Biochemist: The target is an addiction module antidote protein of the HigA family, from Paracoccaceae.

Target sequence: MLQTLNSPTITEALDPVHPGEVLAEEFLAPKGLSAAALARHIGVPANRVSEIVAGRRAITGDTALRLAAAFGTSAEFWMGLQMRWELAVAARRGVGEVGPL

Starting binder: SKEIEELEAIINMADFVIFLIEFGGGPPFKIIDRIADYAETKKDNPDFKELLELLEKYLEGGGDPDEYEEYIKDFEEFREKVREKLEEAEKEQ

In silico complex, binder last:
């Protein structure tokens, strides 16, 4: 859904992918790891991870660094997923007509 | 228009796949399968068919770091070809 073009119509193909879905399906499920167990391992409140997994909470830089350490990814992977999701959601809602200066 | 929307969607999917390969590493994510499944539903469109072929190549061979640069290059070249089509379609609008 994300791309360099600023067009509100770019989101019709697939629903935006929240980083919490990637965390749950690509990282937690294969390891049989619960959100609560991950939260304990990375040293954050349990509701932070569960809310991210549910799509209700953004991944911050602090969380991205902790996830990177836990799973052996870059922190940029998690921040990139978050950035792409936020742009896709904003583009779907639209920002009106904003021309260049 | 529907043509412009589809070209934009294809560019976005290619961009996302490039990101996942470059920053995610490892074997192909299951989310790549979802993108391929969607492209398959649209394969009467030649651009979606080409996207599907690239995705299937990556899914079959994925995870080998020695091949990441070649996969990324293939998706980037495809994306730029589709961008040229989008630019032409926008001029005719």

Structural biologist: Every structure and change in binding discussed here is computed, not measured.

Biochemist: The first candidate combines F29V, I31M and R34S in helix 2. Binder Phe29 packs on target Glu26, Phe27 and Phe77, binder Ile31 meets target Val17 and Glu26, and binder Arg34 salt-bridges target Glu21. Better binder, worse, or equivalent?

Structural biologist: Predicted to be far worse. The binder shifts, its Met31 settles on target Val22 and Leu81, and its Val29 and Ser34 scarcely reach the target. Losing both aromatic packing and the salt bridge probably hurts.

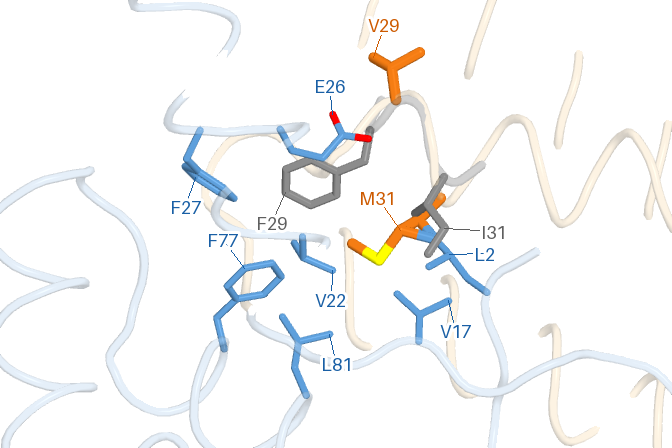
I31M and F29V near target Val17, Val22, Glu26 and Phe77, with old side chains gray, new ones orange and target residues blue. The close-ups each come from a single predicted structure, whose polar contacts are dashed; the description keeps to bonds found in a majority of the models.

Biochemist: With F23Y, G25K and E77D, is the complex more or less stable? Of these binder residues, only Phe23 in helix 1 holds a contact, against target Glu76 and Phe77.

Structural biologist: About equally stable in the prediction, so the start remains the running best. Binder Tyr23 keeps the same partners, presumably because the ring survives, and the other positions stay clear.

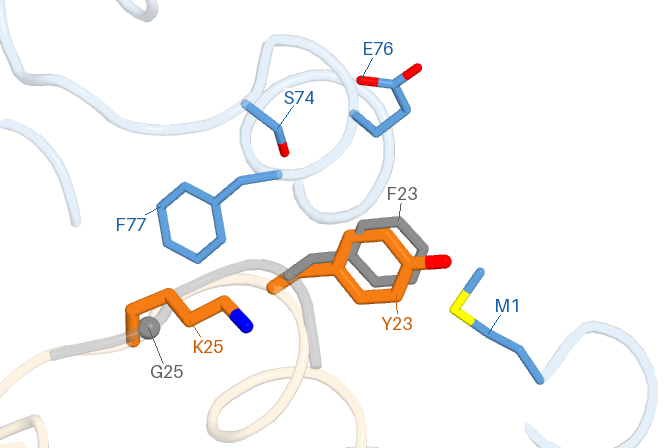
F23Y and G25K, with target Ser74, Glu76 and Phe77.

Biochemist: Are F29G, Y38A and K42Y likely to be harmful? In helix 2, binder Tyr38 rests on target Ala13, while binder Lys42 has no lasting partner.

Structural biologist: Yes, likely very harmful. Binder Ala38 touches target Leu14, and binder Tyr42 packs on target Ile10 and Ala13 and hydrogen-bonds to Thr9's backbone. That apparently cannot offset the lost rings, with binder Gly29 only grazing target Glu26.

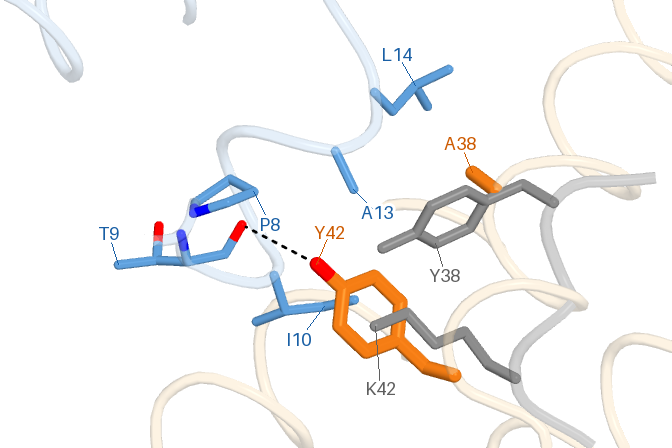
Y38A and K42Y, with target Thr9, Ile10, Ala13 and Leu14.

Biochemist: Could F29P alone, replacing the ring on target Glu26, Phe27 and Phe77, cost some grip?

Structural biologist: Yes, the predicted grip loosens. Binder Pro29 retains target Glu26 but misses both phenylalanines, suggesting that this patch needs a large hydrophobic partner.

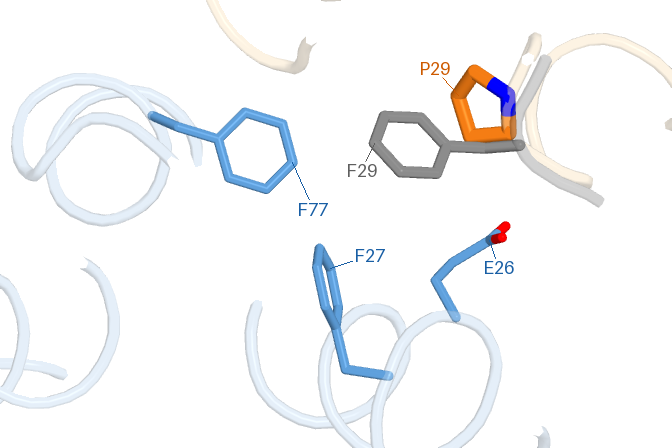
F29P, with target Glu26, Phe27 and Phe77.

Biochemist: Evaluate F19L, F29P and L86M. Binder Phe19, in helix 1, lies on target Phe77, Gly80, Leu81 and Arg84; binder Leu86 makes no regular contact.

Structural biologist: A far worse binder by prediction, with no reliable placement to inspect. Shrinking another interface ring plausibly compounds the damage from the proline.

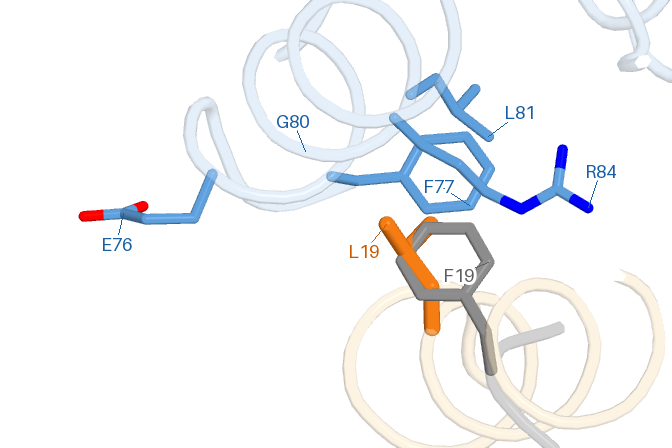
F19L, with target Phe77, Gly80, Leu81 and Arg84.

Biochemist: Would N12E, F23W and Y38H make the complex more or less stable? Binder Asn12, in helix 1, brushes target Met1 and Leu2; the two rings lie on target Glu76, Phe77 and Ala13.

Structural biologist: More stable, as modelled, and this becomes the running best. Binder Trp23 keeps target Glu76 and Phe77, while binder Glu12 makes only glancing contacts. Binder His38 packs on target Ala13 and Leu14 and hydrogen-bonds to the backbone of target Glu12. That bond may help, but this candidate cannot apportion credit.

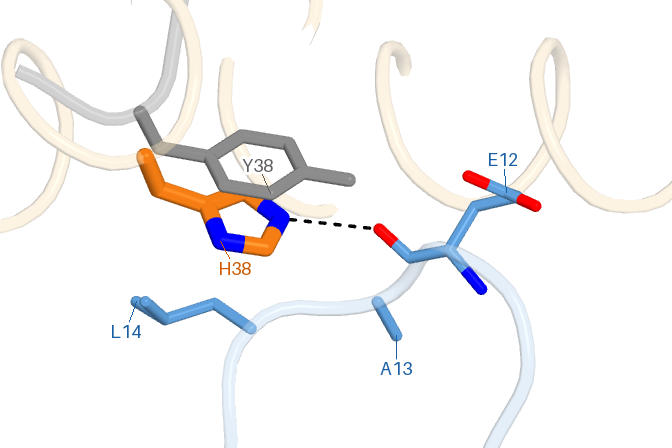
Y38H, with target Glu12, Ala13 and Leu14.

Biochemist: Are E6D, E12R and W23Y likely to harm binding? In helix 1, binder Glu6 packs on target Glu12 despite their like charges, binder Glu12 skims target Arg84, and binder Trp23 covers target Glu76 and Phe77.

Structural biologist: Yes, likely harmful. Binder Tyr23 keeps those partners, but binder Asp6 and Arg12 find none, and binder Ala9 and Lys42 leave target Glu12. Poorer packing along that target loop may be responsible.

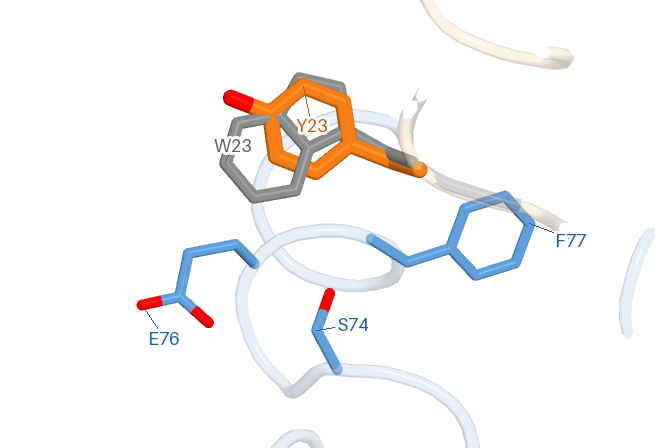
W23Y, with target Ser74, Glu76 and Phe77.

Biochemist: Could F29H, I31R and H38K cost some grip? Binder Ile31 now sits on target Val22, with a backbone hydrogen bond to Glu26; the other two are the rings on target Phe27 and Leu14.

Structural biologist: Yes, the computed grip loosens sharply, and the binder moves. Its Arg31 gains salt bridges to target Glu21 and Glu25, and its Lys38 bonds to target Ala13's backbone. But binder His29 loses both target phenylalanines, so the new charge pairs seemingly cannot replace hydrophobic packing.

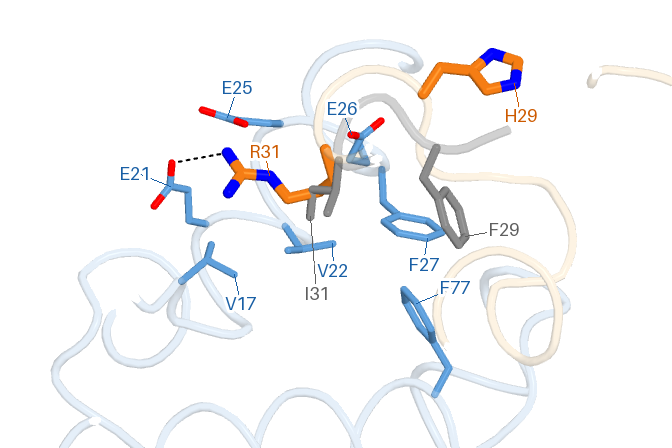
I31R and F29H, with target Glu21, Glu25, Phe27 and Phe77.

Biochemist: Evaluate G61E, at a helix 3 position with no persistent target contact.

Structural biologist: Predicted equivalent, and not kept. Binder Glu61 is also away from the target, which probably explains the indifference.

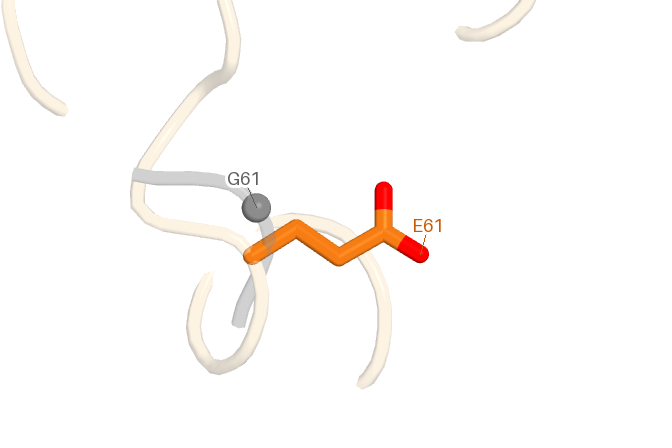
G61E, with no target residue close enough to draw.

Biochemist: Is the complex more or less stable with D15Q, W23F and R34N? Binder Asp15, in helix 1, grazes target Arg84, binder Trp23 meets target Glu76 and Phe77, and binder Arg34 pairs with target Glu21 and Glu25.

Structural biologist: Predicted to be much less stable. Binder Phe23 keeps its packing and adds a backbone hydrogen bond to target Ser74, but binder Gln15 and Asn34 lose contact. The missing salt bridges are my main suspect, though nothing isolates them.

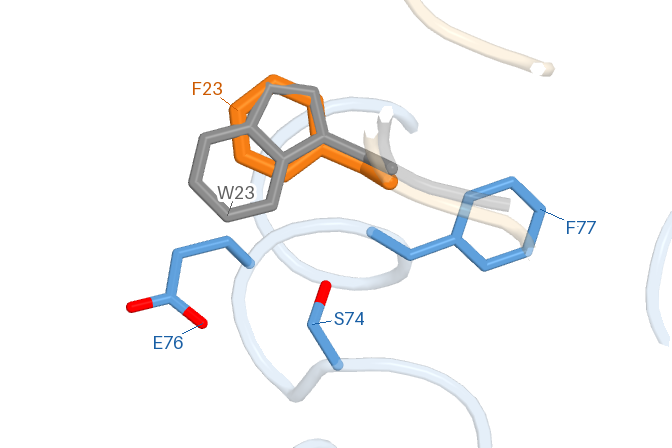
W23F, with target Ser74, Glu76 and Phe77.

Biochemist: Is L20V likely to be harmful? Binder Leu20, in helix 1, only just reaches target Phe77 and Leu81.

Structural biologist: Yes, likely harmful. Binder Val20 falls short of both, and binder Phe16 loses target Arg84. Valine is shorter and less suited to helices, so it may support the neighbouring rings less well.

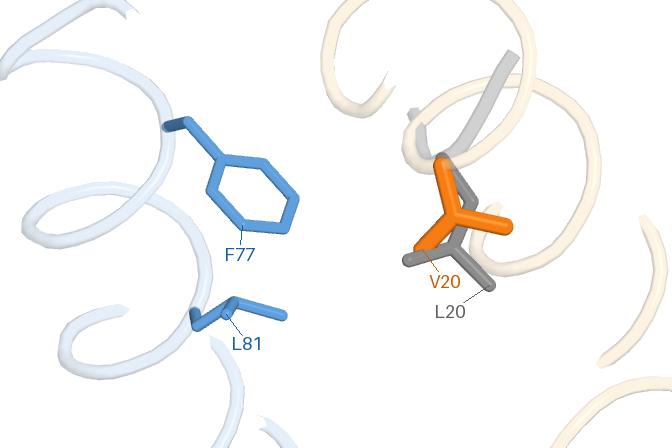
L20V, with target Phe77 and Leu81.

Biochemist: Could reverting with H38Y cost some grip? Binder His38 engages target Glu12, Ala13 and Leu14.

Structural biologist: Yes, the modelled grip weakens. Binder Tyr38 keeps only target Ala13, and binder Glu6 and Ala9 lose packing on that loop. This isolates a benefit from histidine, probably because its compact ring can both pack and hydrogen-bond to the backbone.

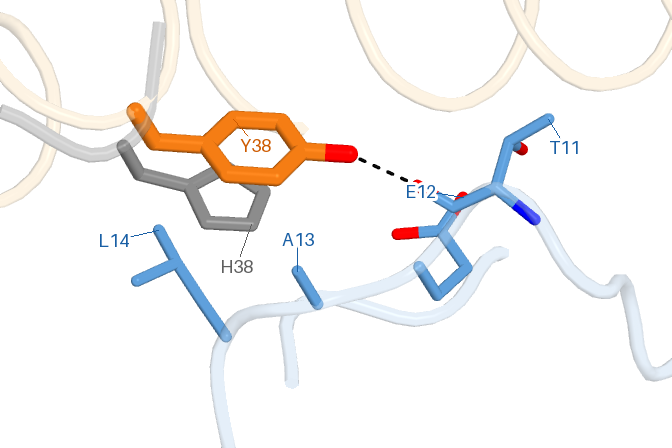
H38Y, with target Thr11, Glu12, Ala13 and Leu14.

Biochemist: Evaluate D15M, where binder Asp15 lightly touches target Arg84.

Structural biologist: A worse binder, by prediction. Binder Met15 touches just as lightly, and binder Glu12 gains a salt bridge to that arginine. The contacts don't explain the decline.

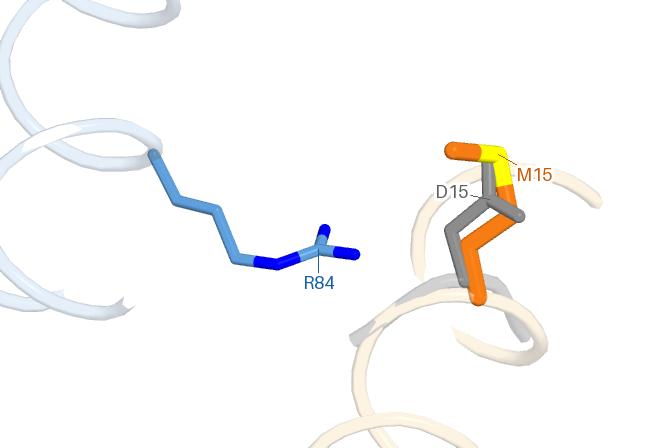
D15M, with target Arg84.

Biochemist: Would P28F make the complex more or less stable? Binder Pro28 sits in the loop before helix 2, with no regular target contact.

Structural biologist: More stable in the prediction, making it the running best. Binder Phe28 takes over target Glu26, Phe27 and Phe77 from binder Phe29. Binder Phe16, Leu20 and Lys30 also gain packing on target Leu14, Phe77 and Glu25, respectively. Presenting the ring from the loop seems to seat the whole face better.

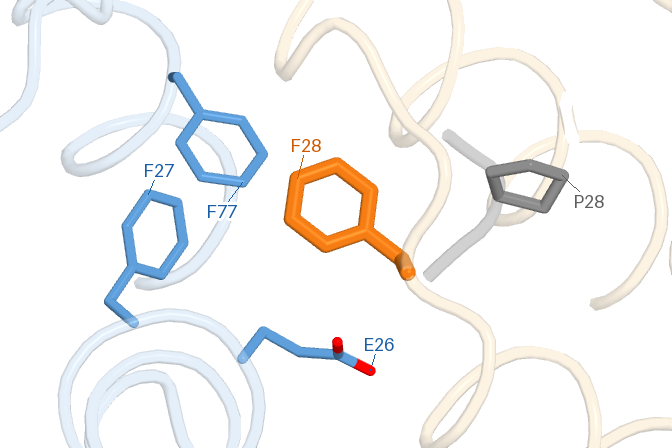
P28F, with target Glu26, Phe27 and Phe77.

Biochemist: Are D15K, F16K and R34N likely to be harmful? Binder Phe16, in helix 1, packs on target Leu14, Val17, Leu81 and Arg84, binder Asp15 skims that arginine, and binder Arg34 pairs with target Glu21.

Structural biologist: Yes, likely very harmful, and no dependable binding arrangement emerges. Putting lysines by an arginine and a hydrophobic patch, while removing a salt bridge, offers several possible causes.

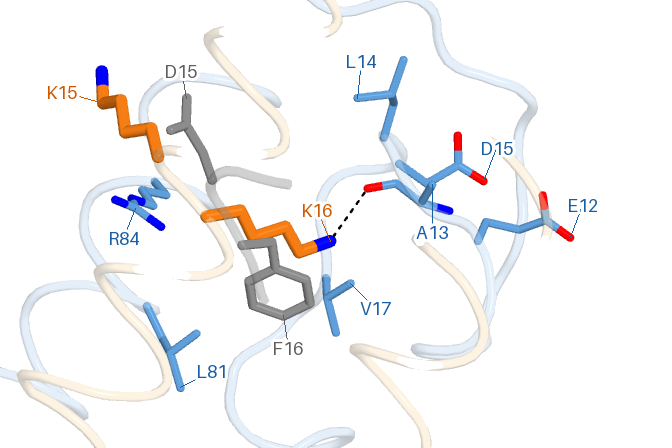
F16K and D15K, with target Leu14, Val17, Leu81 and Arg84.

Biochemist: Could G61E cost this running best some grip? Binder Gly61 still has no target partner.

Structural biologist: No, the predicted grip stays about as before. The glutamate again makes no lasting contact and is not carried forward.

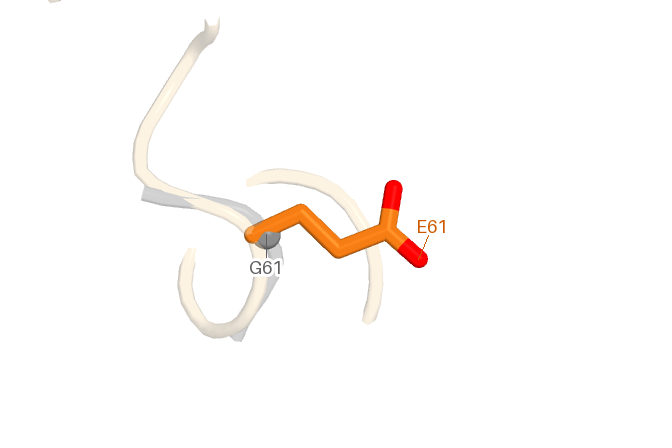
G61E, with no target residue within drawing range.

Biochemist: Evaluate A9V. Binder Ala9, in helix 1, packs on target Glu12 and Ala13.

Structural biologist: Predicted to be worse. Binder Val9 keeps both, but binder Met13 and Phe16 lose target Leu14, and binder Ile31 loses target Val22. The branched side chain may wedge the surfaces apart.

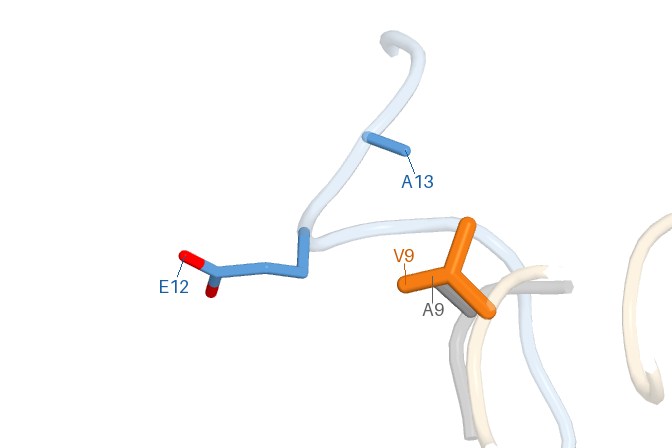
A9V, with target Glu12 and Ala13.

Biochemist: Which design is best overall?

Structural biologist: The one carrying N12E, F23W, P28F and Y38H, predicted to bind better than the start, with a confidently modelled interface.

Final binder: SKEIEELEAIIEMADFVIFLIEWGGGPFFKIIDRIADHAETKKDNPDFKELLELLEKYLEGGGDPDEYEEYIKDFEEFREKVREKLEEAEKEQ

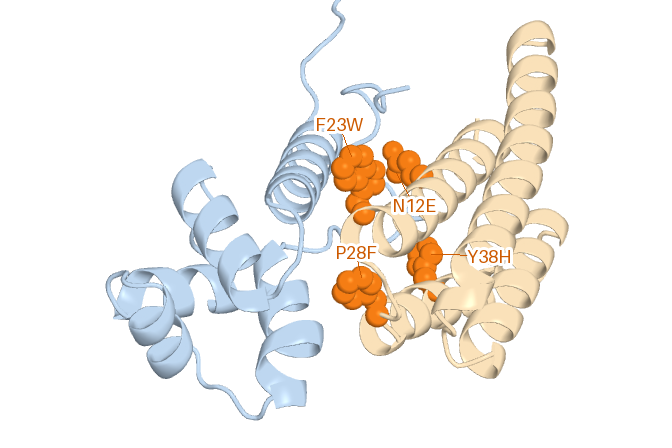
The final complex, with the target pale blue, the binder pale orange and side chains that differ from the start as orange spheres.

Biochemist: What does this target want from a binder?

Structural biologist: The predictions favor a broad aromatic face. Binder Phe16 and Phe19 cover target Leu81 and Arg84, a ring at binder position 23 meets target Glu76 and Phe77, and binder Phe28 covers target Phe27 and Phe77, with binder Leu20 and Ile31 packing alongside. Around that face, they favor binder Arg34 opposite target Glu21, compact His38 and small Ala9 against the target's Glu12 to Leu14 loop, and Asp15 over methionine.

They argue against shrinking or charging the hydrophobic residues, dropping Arg34, or putting valine at binder positions 9 or 20, though the evidence for Phe16, Phe19, Ile31 and Arg34 comes only from combined substitutions. New salt bridges should not be expected to make up for lost packing.